Biochemist: The target is an archaeal ParB/Sulfiredoxin domain-containing protein: MKDLKLETKILFLNELKSHEQVEKNRLEALTKEIKEDGILKKAIAVDAKNLIIIDGHHRVEALKILGYKKVPVCLFNYNSPLIEIYSFDGGKGISKEEVIKAALAGRKFPPRTTKHMVRLDNGSLVHISELEDNVNIPLENLL

The starting binder is a nanobody: QVQLQESGGGLVQAGGSLRLSCAASGNISDILYIGWYRQAPGKEREFVAAILFLGLTNYADSVKGRFTISRDNAKNTVYLQMNSLKPEDTAVYYCASDGGEYWGQGTQVTVSS

Folding the sequences together gives this model.
Amino acid sequence: MKDLKLETKILFLNELKSHEQVEKNRLEALTKEIKEDGILKKAIAVDAKNLIIIDGHHRVEALKILGYKKVPVCLFNYNSPLIEIYSFDGGKGISKEEVIKAALAGRKFPPRTTKHMVRLDNGSLVHISELEDNVNIPLENLL
Amino acid sequence: QVQLQESGGGLVQAGGSLRLSCAASGNISDILYIGWYRQAPGKEREFVAAILFLGLTNYADSVKGRFTISRDNAKNTVYLQMNSLKPEDTAVYYCASDGGEYWGQGTQVTVSS
């Protein structure tokens, strides 16, 4: 776990690269929720090396729509074997190399293509979003 | 591929009104939202307003109550109605899809005192 999750910091949205499309209905609902909250509750998960969004595509787009320029990010060592990618439909898996290649080429997978899971020390498997820091940052700090 | 074209800019006296249009063409069914942005000389580009696929709108505090964003789906056009214009609103206005994936060329708005 120690070498997996590196640090949490604020980055500009335009530094990040997407690898997955967002869903229109979820985006609109989340945008309304964040606006009403006045805070962003959790940092998003980002690959430290290439600044590729691992989890948080909808939060990134919602912040853009709300006119903000920054987002709190948890940086992860994406090459760690503790990060595993699953698919919902049981087809051929998407590798981390394929995610990196797509993101760097400006290509995005369909929604719900990549499910990033983390193998904990106790052997259990959790979605990477469970490792995102609770930051509860006021939106005014993301201008 | 999406193409965006702004129109409707011009010179107007303070207190006046203008309506900007953003006509979208190409593969527009993939657009999540259209936003208006503006850039005054020597300043960073700033968010003005956005309209999402299902109709949710958002406005910068500086324009709220004066500007109205709307969409005509039959014409694939997004409008920015700008009322009670101030000299501070002078800028090049850009429309963009999905936070800057595609940009228009910009239209100048100049508000004289």
């Amino acid at each position: 776990m120690k070498d997996l999750k590196l640090e949490t910091k604020i980055l500009f949205l335009n530094e990040l690269k997407s690898h997955e499309q967002v869903e229109k209905n979820r985006l609109e609902a989340l945008t309304k929720e964040i606006k009403e909250d006045g805070i962003l509750k959790k940092a998003i998960a980002v690959d430290a090396k290439n600044l590729i969004i691992i989890d948080g595509h909808h939060r990134v787009e919602a912040l853009k729509i709300l006119g903000y320029k920054k987002v709190p990010v948890c940086l992860f060592n994406y090459n760690s074997p503790l990060i595993e990618i699953y698919s919902f439909d049981g087809g051929k898996g998407i590798s981390k190399e394929e995610v990196i290649k797509a993101a760097l080429a400006g290509r995005k997978f369909p929604p719900r293509t990549t499910k990033h899971m983390v193998r904990l020390d106790n052997g259990s498997l959790v979605h990477i979003s469970e490792l995102e820091d609770n930051v509860n940052i006021p939106l005014e700090n993301l201008l | 591929q999406v193409q965006l074209q702004e129109s409707g800019g011009g010179l107007v006296q303070a207190g006046g009104s203008l309506r900007l249009s953003c006509a979208a063409s190409g593969n527009i069914s993939d657009i999540l939202y259209i936003g208006w942005y503006r850039q005054a000389p020597g300043k960073e580009r700033e968010f003005v307003a956005a309209i999402l696929f299902l109709g949710l709108t958002n406005y910068a505090d500086s324009v709220k109550g004066r500007f109205t964003i709307s969409r005509d789906n039959a014409k694939n056009t997004v409008y920015l109605q700008m009322n009670s214009l101030k000299p501070e609103d002078t800028a090049v206005y850009y429309c963009a899809s999905d936070g800057g994936e595609y940009w228009g060329q910009g239209t100048q708005v100049t508000v004289s005192s």

Where do they meet?

Structural biologist: Mainly along two helical stretches of the target, Lys24 to Lys35 and Glu61 to Leu66, which mix charged and hydrophobic side chains. Numbering is sequential along each chain, without an antibody scheme. The structures and binding effects, however plausible, are computed rather than measured.

Biochemist: What does the first round, E101Y in CDR3, do?

Structural biologist: It is expected to reduce affinity sharply. The binder's Glu101 only grazes target Lys108, and tyrosine finds no lasting partner. Lost charge attraction may contribute, but the contacts hardly explain so large an effect.

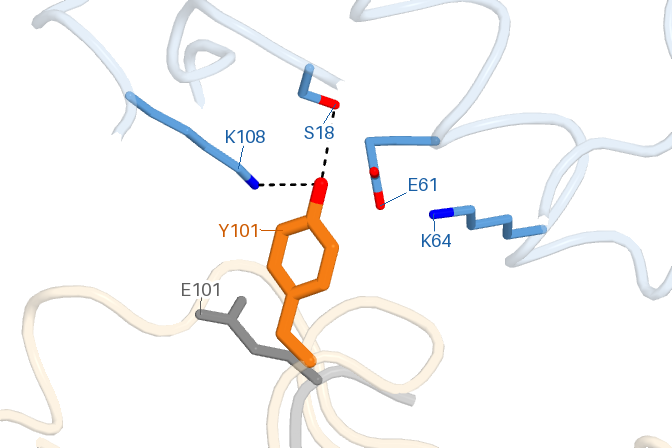
E101Y near target Glu61, Lys64 and Lys108, with the old side chain gray, the new one orange and target residues blue. Here and below, any dashes link polar atoms that lie close in one sampled model; some don't hold up in repeat predictions, and the text doesn't count them.

Biochemist: And L52F, L54F and L56G in CDR2?

Structural biologist: Together they are predicted to be very damaging. The three leucines surround target Glu28, with Leu52 also reaching target Ile65. The variant cannot be placed reliably, and no single edit can be blamed.

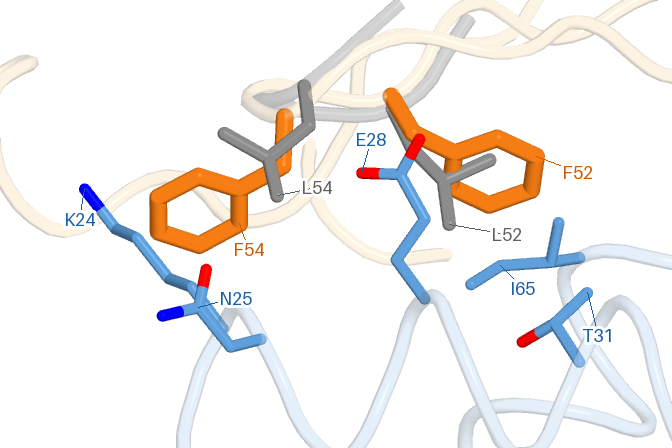
L52F and L54F overlaid on the earlier pose, near target Asn25, Glu28 and Ile65.

Biochemist: What about F53W, L54G and N58V?

Structural biologist: That set is predicted to be strongly deleterious. Originally, Phe53 rests against target Lys24, Leu54 against target Asn25 and Glu28, and Asn58 hydrogen-bonds to target Lys35 and the Ile65 backbone. Valine's side chain cannot form such bonds, but without a dependable pose the cause stays open.

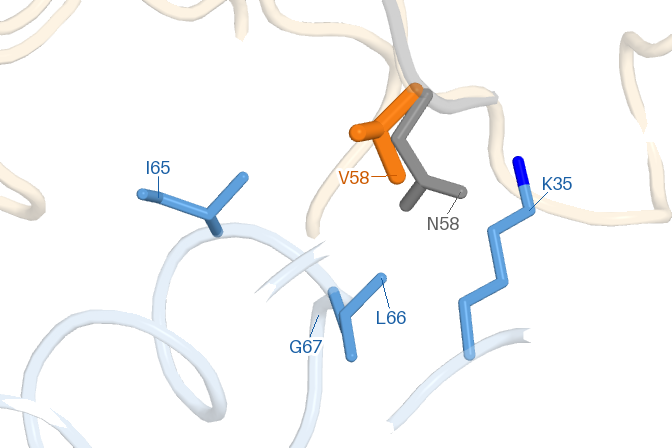
N58V overlaid on the earlier pose, near target Lys35, Ile65 and Leu66.

Biochemist: How does Y33G in CDR1 fare?

Structural biologist: It is predicted to be neutral and is not kept. The binder gives up a hydrogen bond to target Glu61 and packing against target Ile65, while its Phe47 shifts from Ile65 to Leu66. The tyrosine ring appears dispensable.

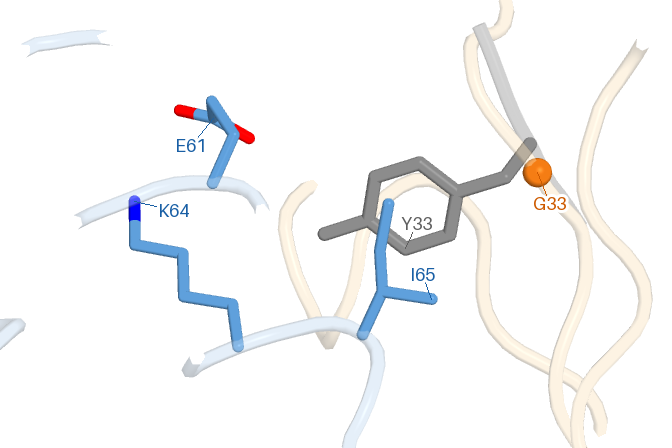
Y33G beside target Glu61, Lys64 and Ile65.

Biochemist: And A50S in CDR2?

Structural biologist: It is predicted to be harmless, without gain. The new hydroxyl bonds to the backbone of target Ile65, which alanine only brushes, but binder Asn58 loses its bond to that backbone. The exchange may simply cancel out.

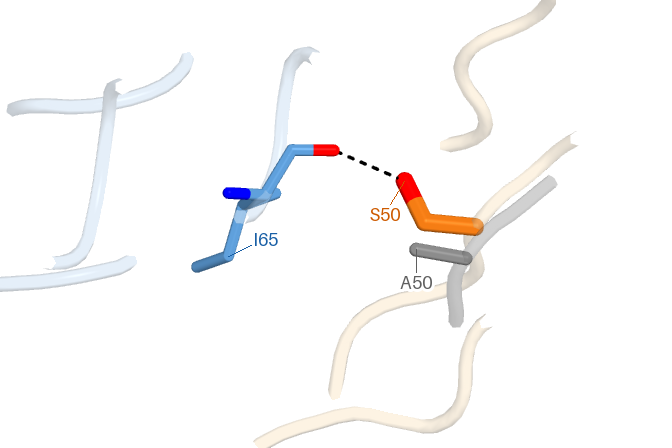
A50S beside target Ile65.

Biochemist: What comes of F53Y with L56Y?

Structural biologist: The pair is predicted to be very harmful, so the starting design remains the running best. There, Phe53 meets target Lys24, and Leu56 lies across target Glu28, Thr31 and Lys32. The tyrosines may fit poorly, but their placement is too uncertain to tell.

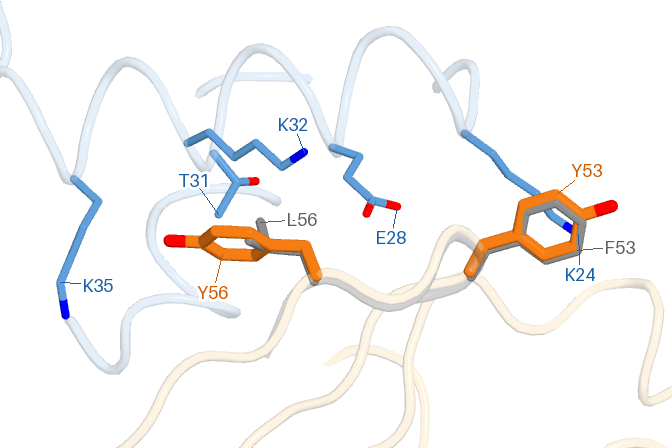
L56Y and F53Y near target Lys24, Glu28, Thr31 and Lys32.

Biochemist: How about S29D and L32Y in CDR1, with N58L?

Structural biologist: This is expected to enhance affinity and becomes the running best. Asp29 loses serine's backbone bond to target Lys24, while Tyr32 keeps leucine's packing on target Val22, Lys24 and Leu27. Leu58 trades hydrogen bonds for packing against target Thr31 and Lys35. Elsewhere, binder Tyr37 gains a bond to the target's Ile65 backbone, and the backbone of binder Tyr59 gains one to Lys35. This round alone cannot divide the credit.

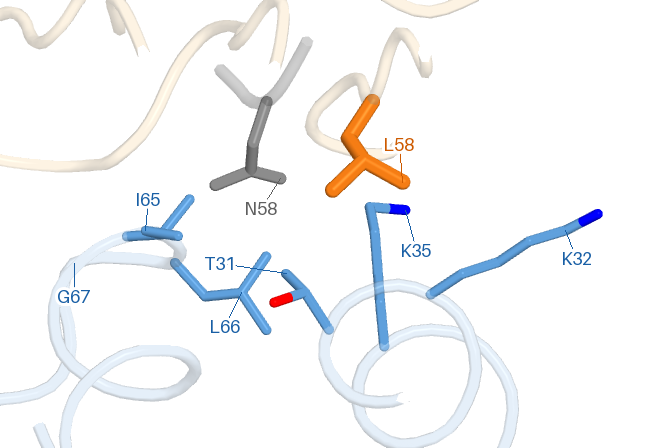
N58L among target Thr31, Lys35, Ile65 and Leu66.

Biochemist: What does the reversal L58N do alone?

Structural biologist: It is expected to reduce affinity, so Leu58 stays. Asparagine bonds to target Lys35 and the backbones of Ile65 and Leu66, but leucine's packing and binder Tyr37's bond disappear. I infer that covering the target's Thr31 methyl group and Lys35 hydrocarbon stem is worth more than polar bonds that compete with water.

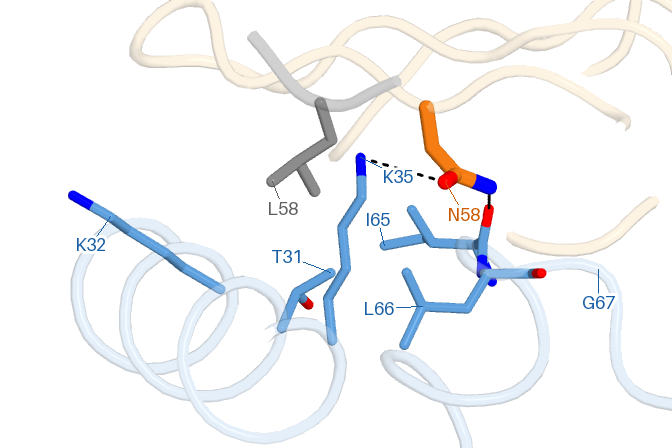
L58N among target Thr31, Lys35, Ile65 and Leu66.

Biochemist: And D29A with Y32A?

Structural biologist: They are predicted to be highly deleterious. Position 29 only skims target Lys24 either way, whereas Ala32 keeps Lys24 but no longer reaches target Val22 and Leu27. Binder Lys64 also approaches target Lys35, and binder Asp98 approaches target Glu61, both like-charge pairs. Lost hydrophobic cover is a plausible cause, though neither edit is isolated.

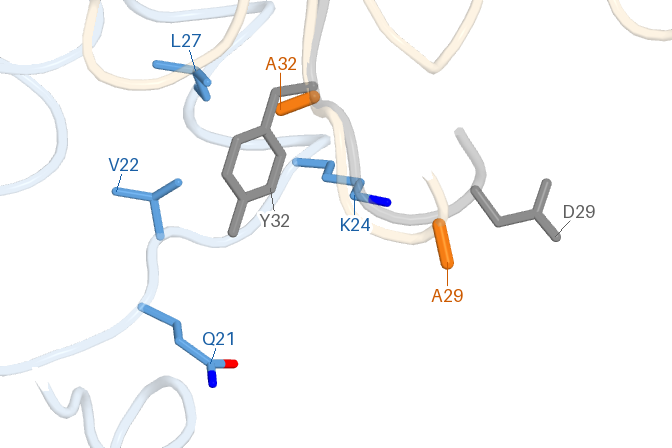
Y32A and D29A near target Val22, Lys24 and Leu27.

Biochemist: What happens with L54V?

Structural biologist: That edit alone is predicted to be severely damaging. Leu54 lies against target Asn25 and Glu28 and bonds to Glu28 through its backbone. The variant has no trustworthy pose. Valine branches close to the backbone, so it may disfavor the loop shape that bond needs.

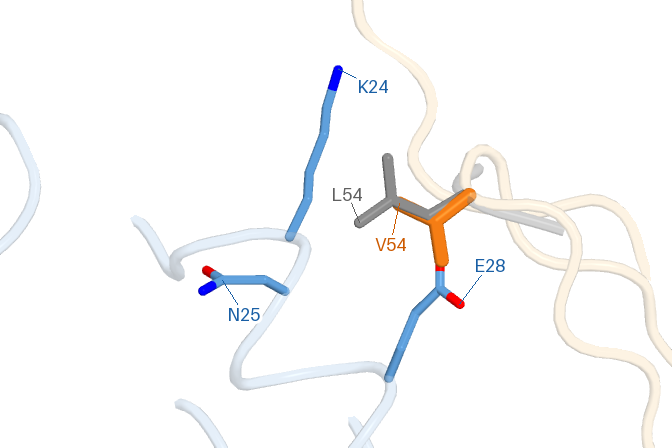
L54V overlaid on the earlier pose, near target Lys24, Asn25 and Glu28.

Biochemist: And L52E with Y59I?

Structural biologist: They are expected to reduce affinity greatly. Leu52 sits against target Glu28 and Ile65, and Tyr59's backbone bonds to target Lys35. A carboxylate between an acid and a hydrophobic side chain seems unfavorable, but that is inference, with paired edits and no reliable complex.

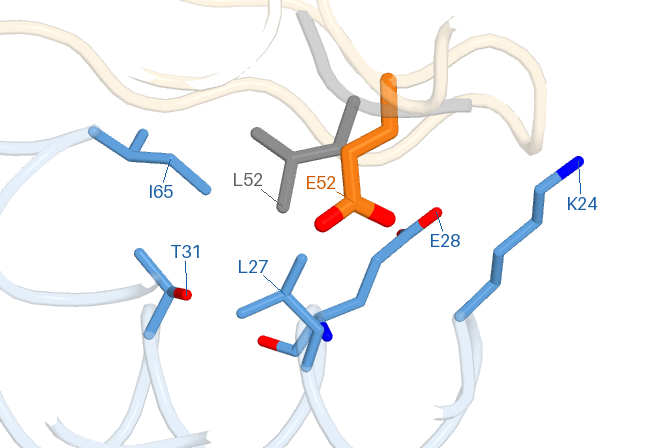
L52E overlaid on the earlier pose, near target Glu28, Thr31 and Ile65.

Biochemist: How do F53W and L58F fare?

Structural biologist: They are predicted to be very harmful. Trp53 still meets target Lys24, and Phe58 adds target Lys32 and Leu66 to leucine's contacts. However, binder Asp61 loses its salt bridge to target Lys35, and binder Asp98 nears target Glu61. The extra bulk may cost more in charge pairing than it returns in packing.

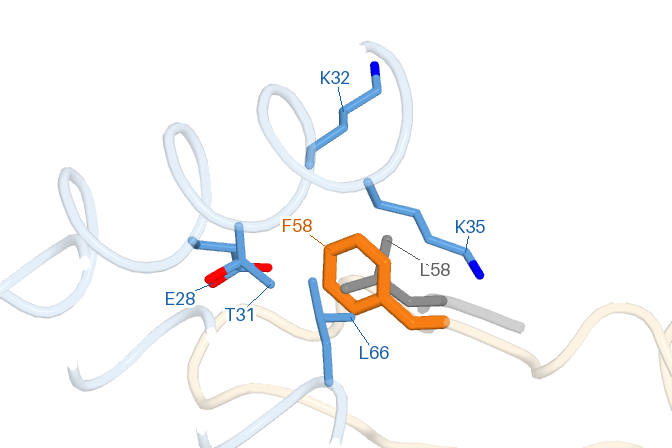
L58F among target Thr31, Lys32, Lys35 and Leu66.

Biochemist: What about L52F with L54G?

Structural biologist: The pair is predicted to be advantageous and is carried forward. Phe52 keeps target Glu28 and Ile65 and adds Thr31, while binder Tyr37 now leans on Ile65. Gly54 gives up side-chain packing but retains the backbone bond to Glu28, perhaps allowing a loop shape that valine resists. Each edit also appears in an earlier, unfavorable set, so context seems to matter.

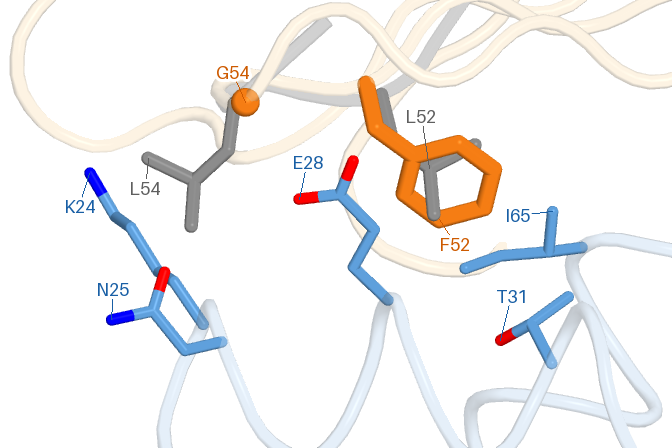
L52F and L54G near target Asn25, Glu28, Thr31 and Ile65.

Biochemist: And Y33I with F52L?

Structural biologist: This is predicted to be strongly deleterious. In the running best, Tyr33 and Phe52 both touch target Ile65. Changing both may undo that shared packing, though the variant's position is unresolved.

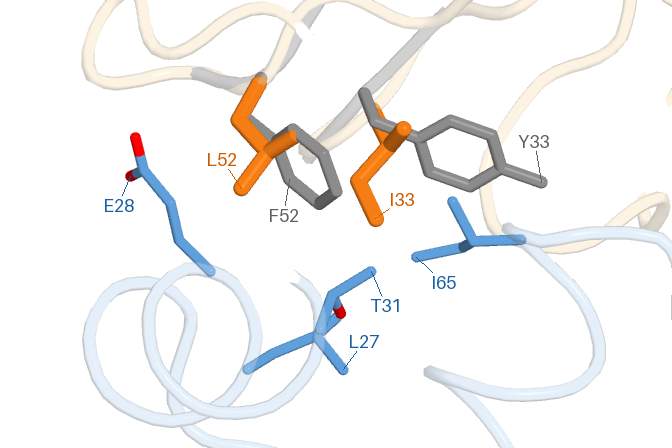
F52L and Y33I overlaid on the earlier pose, near target Glu28, Thr31 and Ile65.

Biochemist: What do Y32L and Y59E do?

Structural biologist: They are predicted to be tolerated, leaving the running best unchanged. Leu32 still covers target Lys24 and Leu27, though it lacks the contact with target Ile65 and bond to target Glu61 that Tyr32 now makes. Glu59 preserves the bond to target Lys35, presumably because it comes from the backbone.

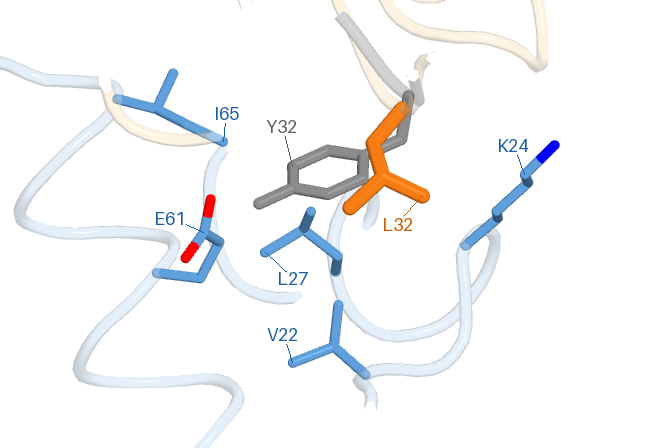
Y32L near target Lys24, Leu27, Glu61 and Ile65.

Biochemist: And Y33A?

Structural biologist: It is predicted to be beneficial and is kept. Alanine still touches target Ile65, unlike glycine earlier, and binder Tyr32 gains packing against target Glu61. A methyl group may preserve contact while making room. Yet binder Leu56 loses its backbone bond to target Glu28, and binder Asp98 nears Glu61, so the contacts explain the gain only partly.

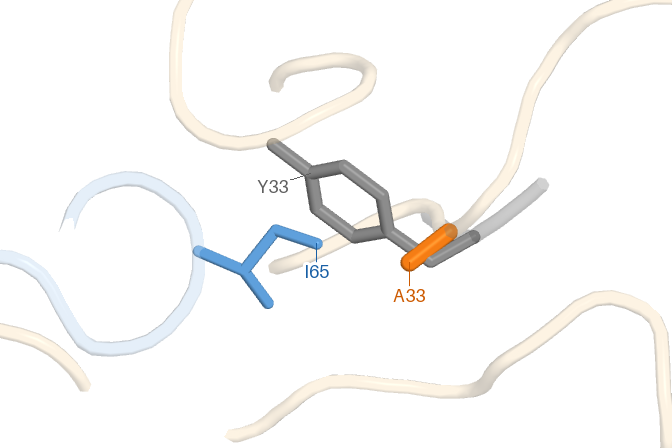
Y33A beside target Ile65.

Biochemist: Which design is best overall?

Structural biologist: The one carrying S29D, L32Y, Y33A, L52F, L54G and N58L, which together are expected to enhance affinity greatly over the start: QVQLQESGGGLVQAGGSLRLSCAASGNIDDIYAIGWYRQAPGKEREFVAAIFFGGLTLYADSVKGRFTISRDNAKNTVYLQMNSLKPEDTAVYYCASDGGEYWGQGTQVTVSS

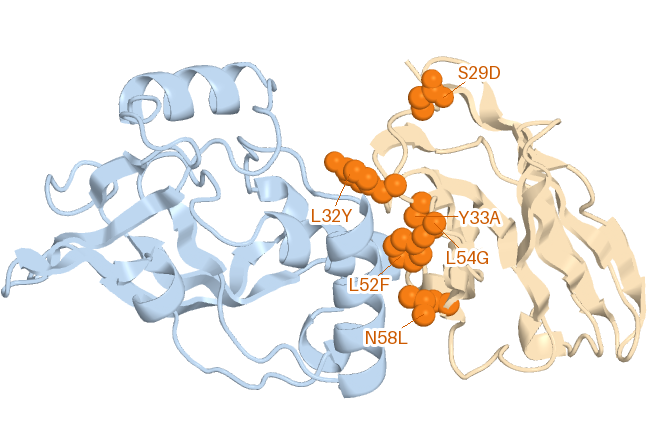
The final complex, with the target pale blue, the binder pale orange and side chains that differ from the start as orange spheres.

Biochemist: So what does this target want from a binder?

Structural biologist: The predictions favor hydrophobic side chains along its helices: Phe52 over target Glu28, Thr31 and Ile65, Phe53 on target Lys24, Leu56 on target Glu28 and Lys32, and leucine rather than asparagine at 58, over target Thr31 and Lys35. In CDR1, they favor tyrosine or leucine at 32, covering target Lys24 and Leu27, beside a small alanine at 33.

Polar contacts accompany that packing. The backbones of binder Gly54 and Tyr59 bond to target Glu28 and Lys35, and framework Glu44 and Asp61 pair with target Lys69 and Lys35. Framework Tyr37 and Phe47 cover target Ile65, although no round edits the framework.

The predictions argue against valine at binder position 54 and tyrosine at 101. Less certainly, since these come in combinations, they also disfavor alanine at 32, an acid at 52, replacing Leu56, and extra bulk at 53 and 58.